A nanobody against a Pseudomonas purine NTP pyrophosphatase

The starting design is a nanobody that lays its CDR3 along a strand of the non-canonical purine NTP pyrophosphatase from the Pseudomonas syringae group, with CDR1 against a neighbouring charged helix. All structures and binding effects described here are computed, not measured.

Target sequence: MMLGFVTSNARKFSDAAQTFEHEGVPIKQVSLDVPEIQASSADEICRAKARFAAKHFSGTFFIEDSSFHIPVLNGFPGVYARYVLETLGVEGMLALLKGVTSRTCFFRSCIIYHDASGEQHEFNFVREGLYVTTCAEQATAGWSDLWRIIGIADKRNHYSRLDAVTQKQLDQEWREDNTFTRLIAHIKDSRHA

Starting nanobody: QVQLQESGGGSVQAGGSLRLSCVASGSVSRVKDMDWYRQAPGKQRELVAGISSSGTTLYGDFVKGRFTISRDNAKNTVYLQMDSLKPEDTAVYYCAAFVQITRDESKQYWGHGTQVTVSS

Numbering is sequential along each chain, not an antibody scheme. Binder residues D104, S106 and Q108 pair backbone to backbone with target N124, E122 and Q120, while binder F98 rests between strand and helix. In CDR1, K32 forms salt bridges with target D43 and E122, D33 with target R47 and R51, and D35 with target R51. Substitutions always refer to the binder.

Round 1 tries S52Y/K107Q/Q108A. S52 grazes target E44, K107 lightly touches target Q120 and H121, and Q108 lies against Q120 and bonds to its backbone. The calculation strongly disfavors the variant, so the starting design stays. No reliable placement emerges, leaving no contacts to show which substitution is responsible.

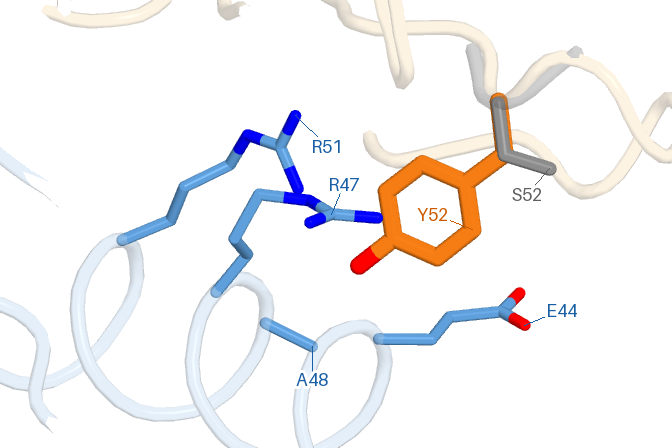
S52Y overlaid on the earlier design's pose near target E44, R47, A48 and R51, with the old side chain gray, the new one orange and target residues blue. The close-ups each come from a single predicted structure, whose polar contacts are dashed; a bond that most other predictions lack is treated as absent in the text.

Round 2 makes V28I/F98W/E105Y. V28 has no lasting contact, F98 touches target R47, I112, Q120 and E122, and E105 leans on target F123. This set is favored and becomes the best design so far. W98 keeps those neighbours and adds target H121. Y105 hydrogen-bonds to the same histidine and lies against it, F123 and H186, and binder K107 also settles against H121. I28 stays off the target. The larger aromatic surfaces probably cover the strand better, though their separate contributions are unknown.

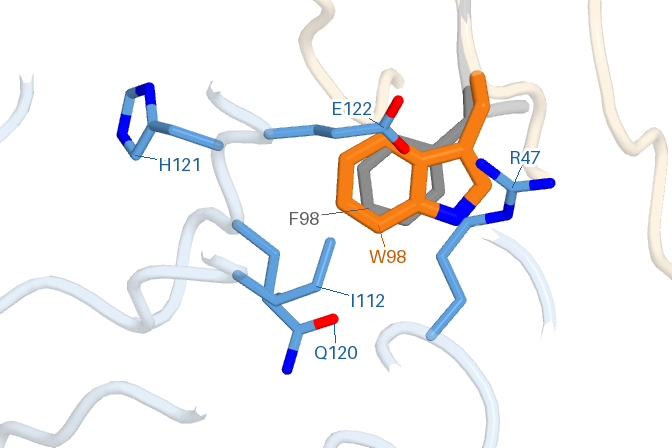
F98W with target R47, I112, Q120, H121 and E122.

Round 3 introduces S29G/Q108R. S29 makes no regular contact, while Q108 pairs with the backbone of target Q120. The calculation favors the pair, and both are carried forward. R108 preserves the pairing and also bonds to the Q120 side chain, while G29 remains out of contact. That added bond may outweigh some apparent costs: R108 sits near the positive target R51, and binder D33 loses its bridge to R51 and approaches the negative target E44.

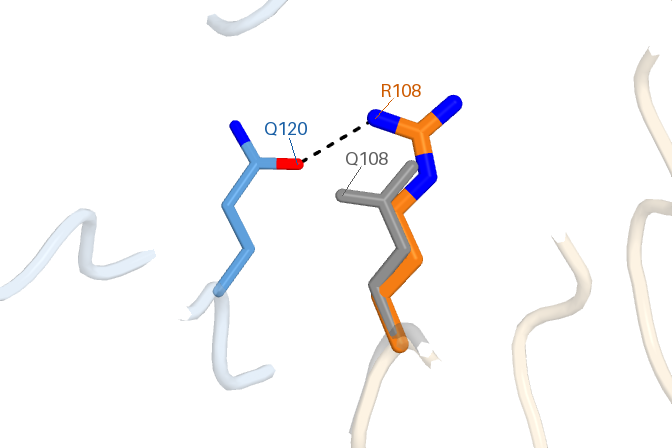
Q108R with target Q120.

Round 4 tests L58I/S106P. L58 only brushes target R51, whereas S106 rests on target E122 and pairs with its backbone. The result is strongly disfavored and is dropped. The nanobody shifts, bringing I58 against target R51 and F52, but binder W98 leaves target I112 and binder K32 loses its bridge to E122. P106 makes no backbone bond. Proline lacks an amide hydrogen, so broken strand pairing is the likely cause.

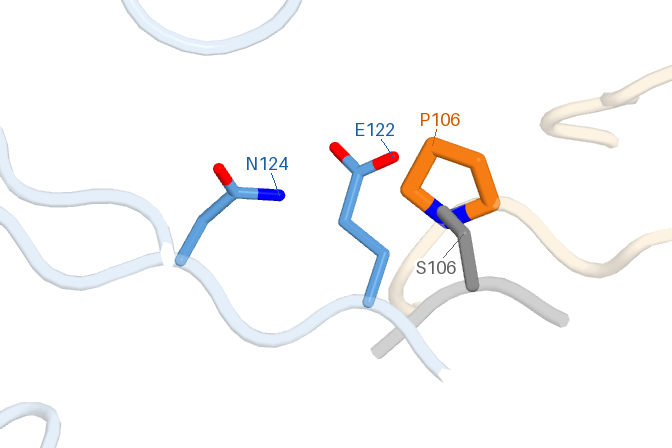
S106P with target E122 and N124.

Round 5 combines D33N/L58F/R108S. D33 bridges to target R47, L58 skims target R51, and R108 bonds to and lies along target Q120. This too is heavily disfavored. N33 offers R47 only a hydrogen bond, F58 finds no stable partner, and S108 holds only the backbone of Q120. Losing both a charge pair and a long side chain's contact plausibly explains the drop.

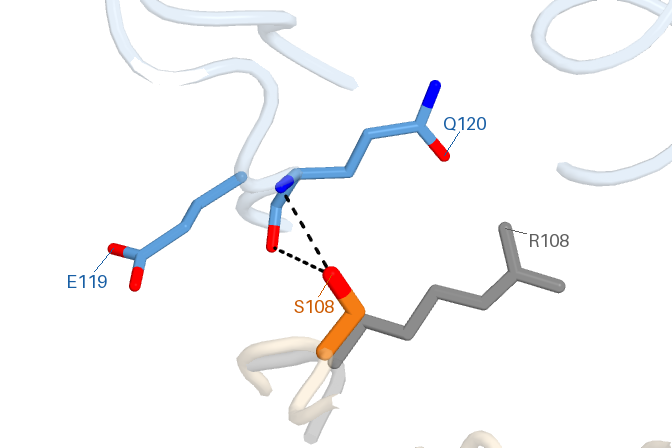
R108S with target E119 and Q120.

Round 6 makes L58I/Y105Q. L58 is at the fringe of target R51, and Y105 contacts target H121, F123 and H186. The calculation disfavors the change. I58 is as marginal as leucine, while Q105 retains only F123, much like the original glutamate. This suggests that the tyrosine ring is what spans the patch out to the histidines.

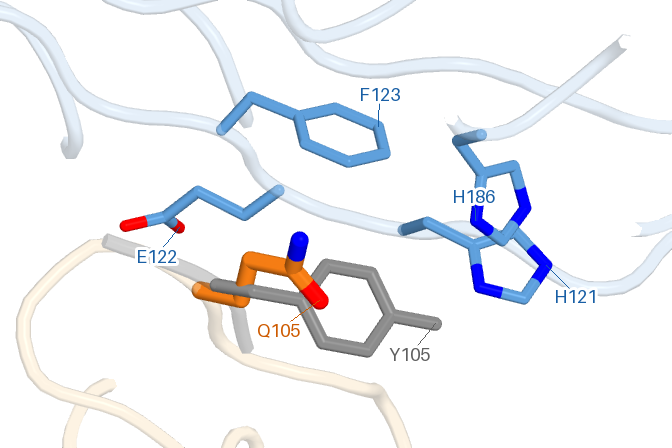
Y105Q with target H121, E122, F123 and H186.

Round 7 tries D33Y/W98H/R108K. D33 pairs with target R47, W98 sits between that arginine and the target strand, and R108 holds target Q120. The variant is strongly disfavored and cannot be placed with confidence. Removing an acid, shrinking the central ring and replacing the guanidinium could each contribute.

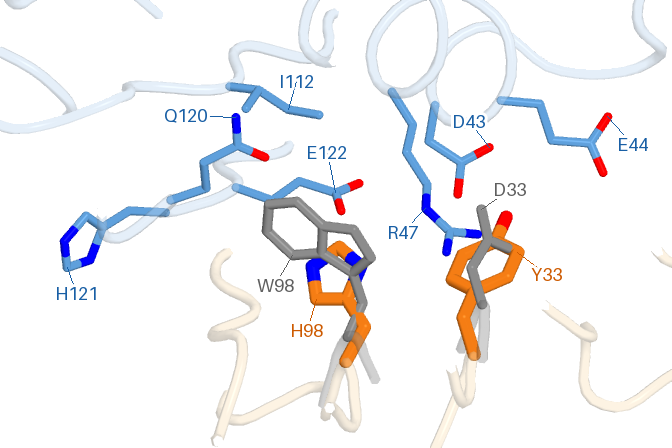
W98H and D33Y with target D43, E44, R47, I112, Q120, H121 and E122.

Round 8 introduces D35N/S52L. By now D35 scarcely reaches target R51, and S52 has only a glancing contact with target E44. The calculation favors this variant, making it the best design so far. L52 rests against E44, and binder S53 and S54 now hydrogen-bond to that glutamate. N35 has no persistent contact, binder K107 reaches target E119, and binder R108 is no longer close to R51. Leucine may seat CDR2 on the helix, although removing the D35 charge could also matter.

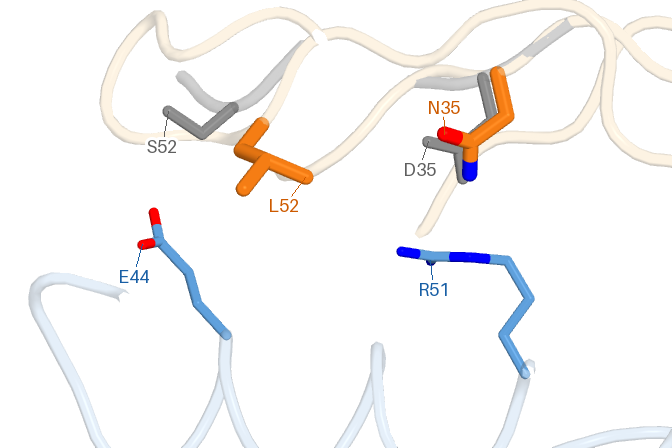
S52L and D35N with target E44 and R51.

Round 9 tests S106T/R108I. S106 pairs with target E122, and R108 now bonds to the backbone of target G118 as well as to Q120. The pair is disfavored by a wide margin. Strand pairing survives at both positions, but I108 cannot make arginine's side-chain hydrogen bonds. Binder K32 also loses its bridge to E122, and binder S53 its bond to target E44. Backbone pairing alone seems insufficient.

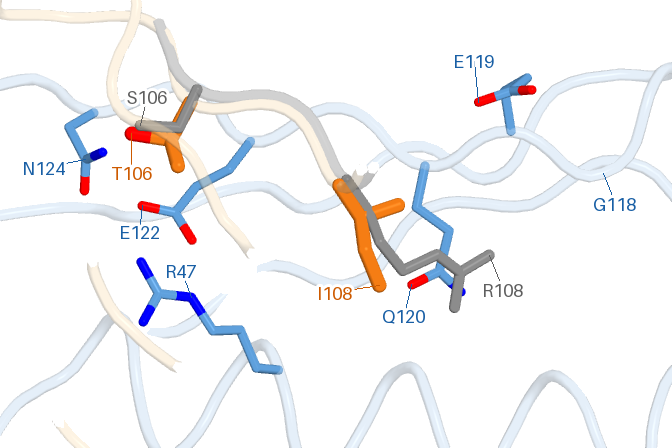
R108I and S106T with target R47, G118, E119, Q120, E122 and N124.

Round 10 makes L52K/K107L. L52 lies on target E44, while K107 touches target H121 and forms a salt bridge with target E119. The calculation strongly disfavors it. K52 gains a salt bridge to E44, but binder S53 loses its bond there, and L107 keeps only H121. The new charge pair apparently does not repay the contacts given up.

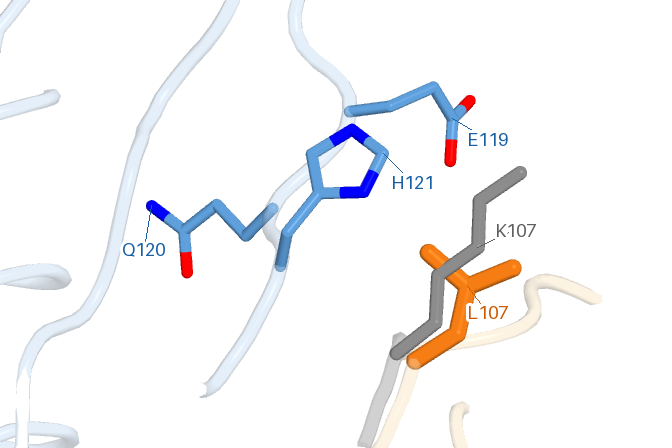
K107L with target E119, Q120 and H121.

Round 11 tries S53E/S106E, replacing serines that bond to target E44 and the backbone of target E122, respectively. It is heavily disfavored, and no dependable complex is predicted. Each new glutamate would sit beside a target glutamate, so repulsion is a reasonable guess.

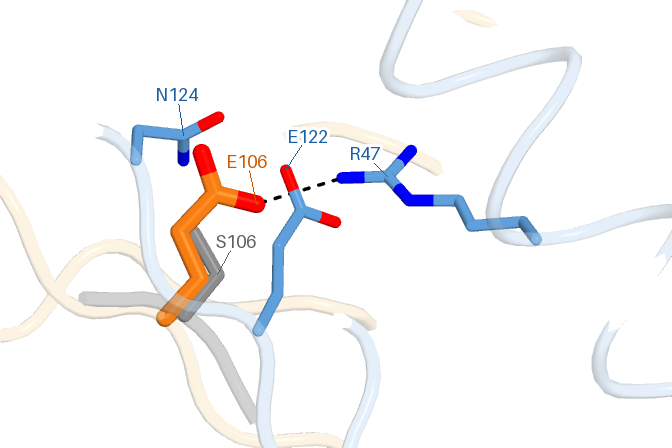
S106E with target R47, E122 and N124.

Round 12 introduces S53N/R108G. S53 bonds to target E44, and R108 to target G118 and Q120. The calculation disfavors the pair. N53 loses contact and G108 keeps only its backbone pairing, again pointing to the value of the side-chain bonds. The contacts do not clearly explain why the penalty is milder than in round 9.

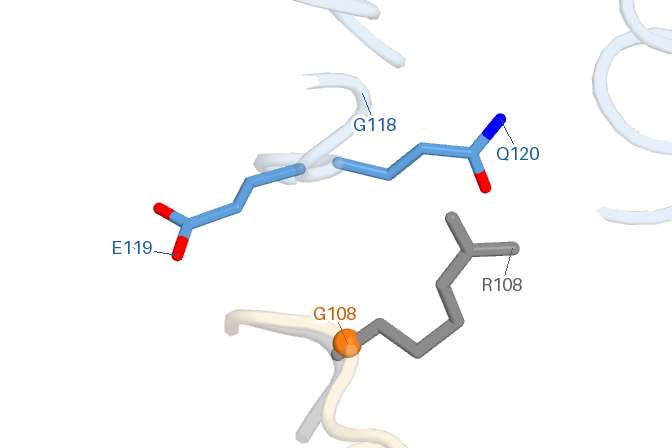
R108G with target G118, E119 and Q120.

Round 13 combines S54N/W98Y/D104Q. S54 bonds to target E44, W98 spans target R47, I112 and Q120 through E122, and D104 pairs with target N124 while bridging to target R182. The outcome is strongly disfavored. N54 leaves E44, as does binder S53. Y98 gains a hydrogen bond to Q120 but misses H121, and Q104 keeps the backbone pairing without the salt bridge. The cost may be spread over all three sites.

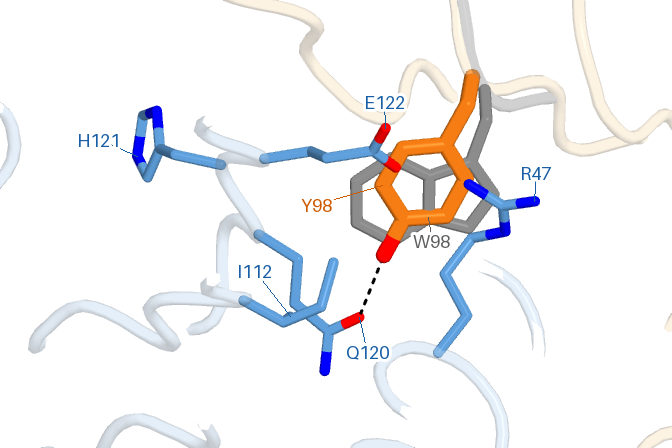
W98Y with target R47, I112, Q120, H121 and E122.

Round 14 tests W98H/Y105L/S106A. Both aromatics touch target H121, and S106 lies on target E122. The calculation strongly disfavors the set and gives no trustworthy arrangement. Smaller side chains at 98 and 105 presumably cover less of the strand, but there are no contacts to confirm it.

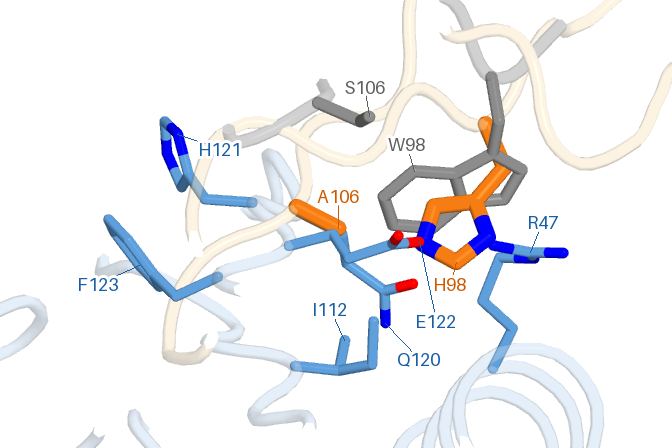
W98H and S106A overlaid on the earlier design's pose, with target R47, I112, Q120, H121, E122 and F123.

Round 15 makes I28L/S53R/K107P. I28 is off the interface, S53 bonds to target E44, and K107 contacts target E119 and H121. The variant is strongly disfavored. Neither L28 nor R53 engages the target, despite arginine's complementary charge, and binder S54 loses E44 too. P107 merely grazes the strand. Loss of both the E119 bridge and the CDR2 bonds is the probable reason.

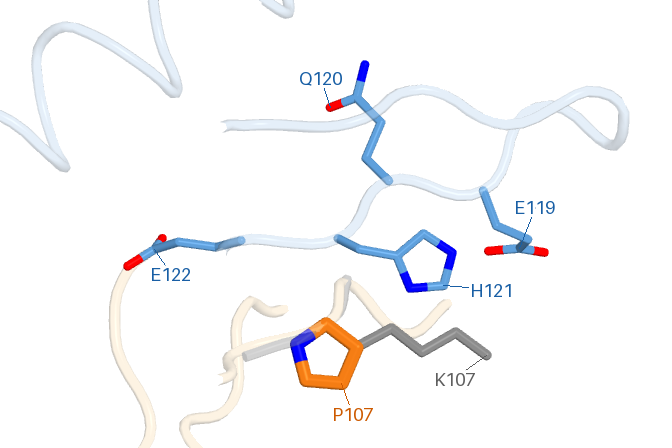
K107P with target E119, Q120, H121 and E122.

The best design overall comes from round 8 and carries V28I/S29G/D35N/S52L/F98W/E105Y/Q108R. The calculation strongly favors it over the start and predicts its interface with confidence.

Final nanobody: QVQLQESGGGSVQAGGSLRLSCVASGSIGRVKDMNWYRQAPGKQRELVAGILSSGTTLYGDFVKGRFTISRDNAKNTVYLQMDSLKPEDTAVYYCAAWVQITRDYSKRYWGHGTQVTVSS

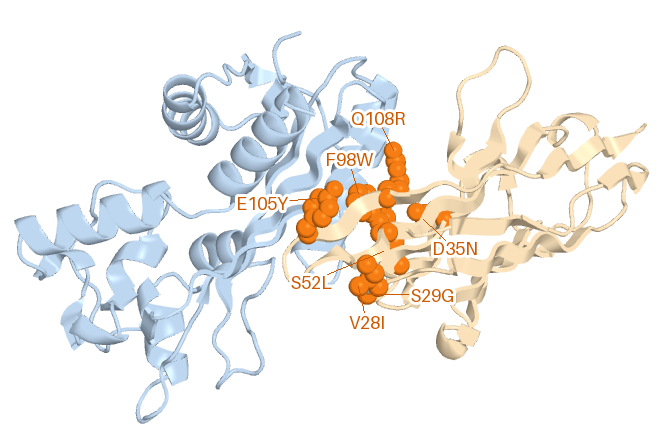
The whole final complex, with the target pale blue, the binder pale orange and side chains that differ from the start as orange spheres.

Against this target, the predictions favor a CDR3 that pairs with the strand through binder positions 104, 106 and 108 and supports that pairing with side chains. They prefer large aromatics, W98 and Y105, around target H121, an acid at 104 for target R182, a small serine at 106, lysine at 107 for target E119, and arginine at 108 for target G118 and Q120. On the helix, they favor binder D33 opposite target R47, and L52 with S53 and S54 around target E44, while binder K32 bridges to target E122. Because substitutions came in groups, each preference is an inference. The pattern argues against proline in the paired strand, smaller rings at 98, nonaromatic residues at 105, new acids facing target glutamates, and larger replacements for the serines at 53 and 54.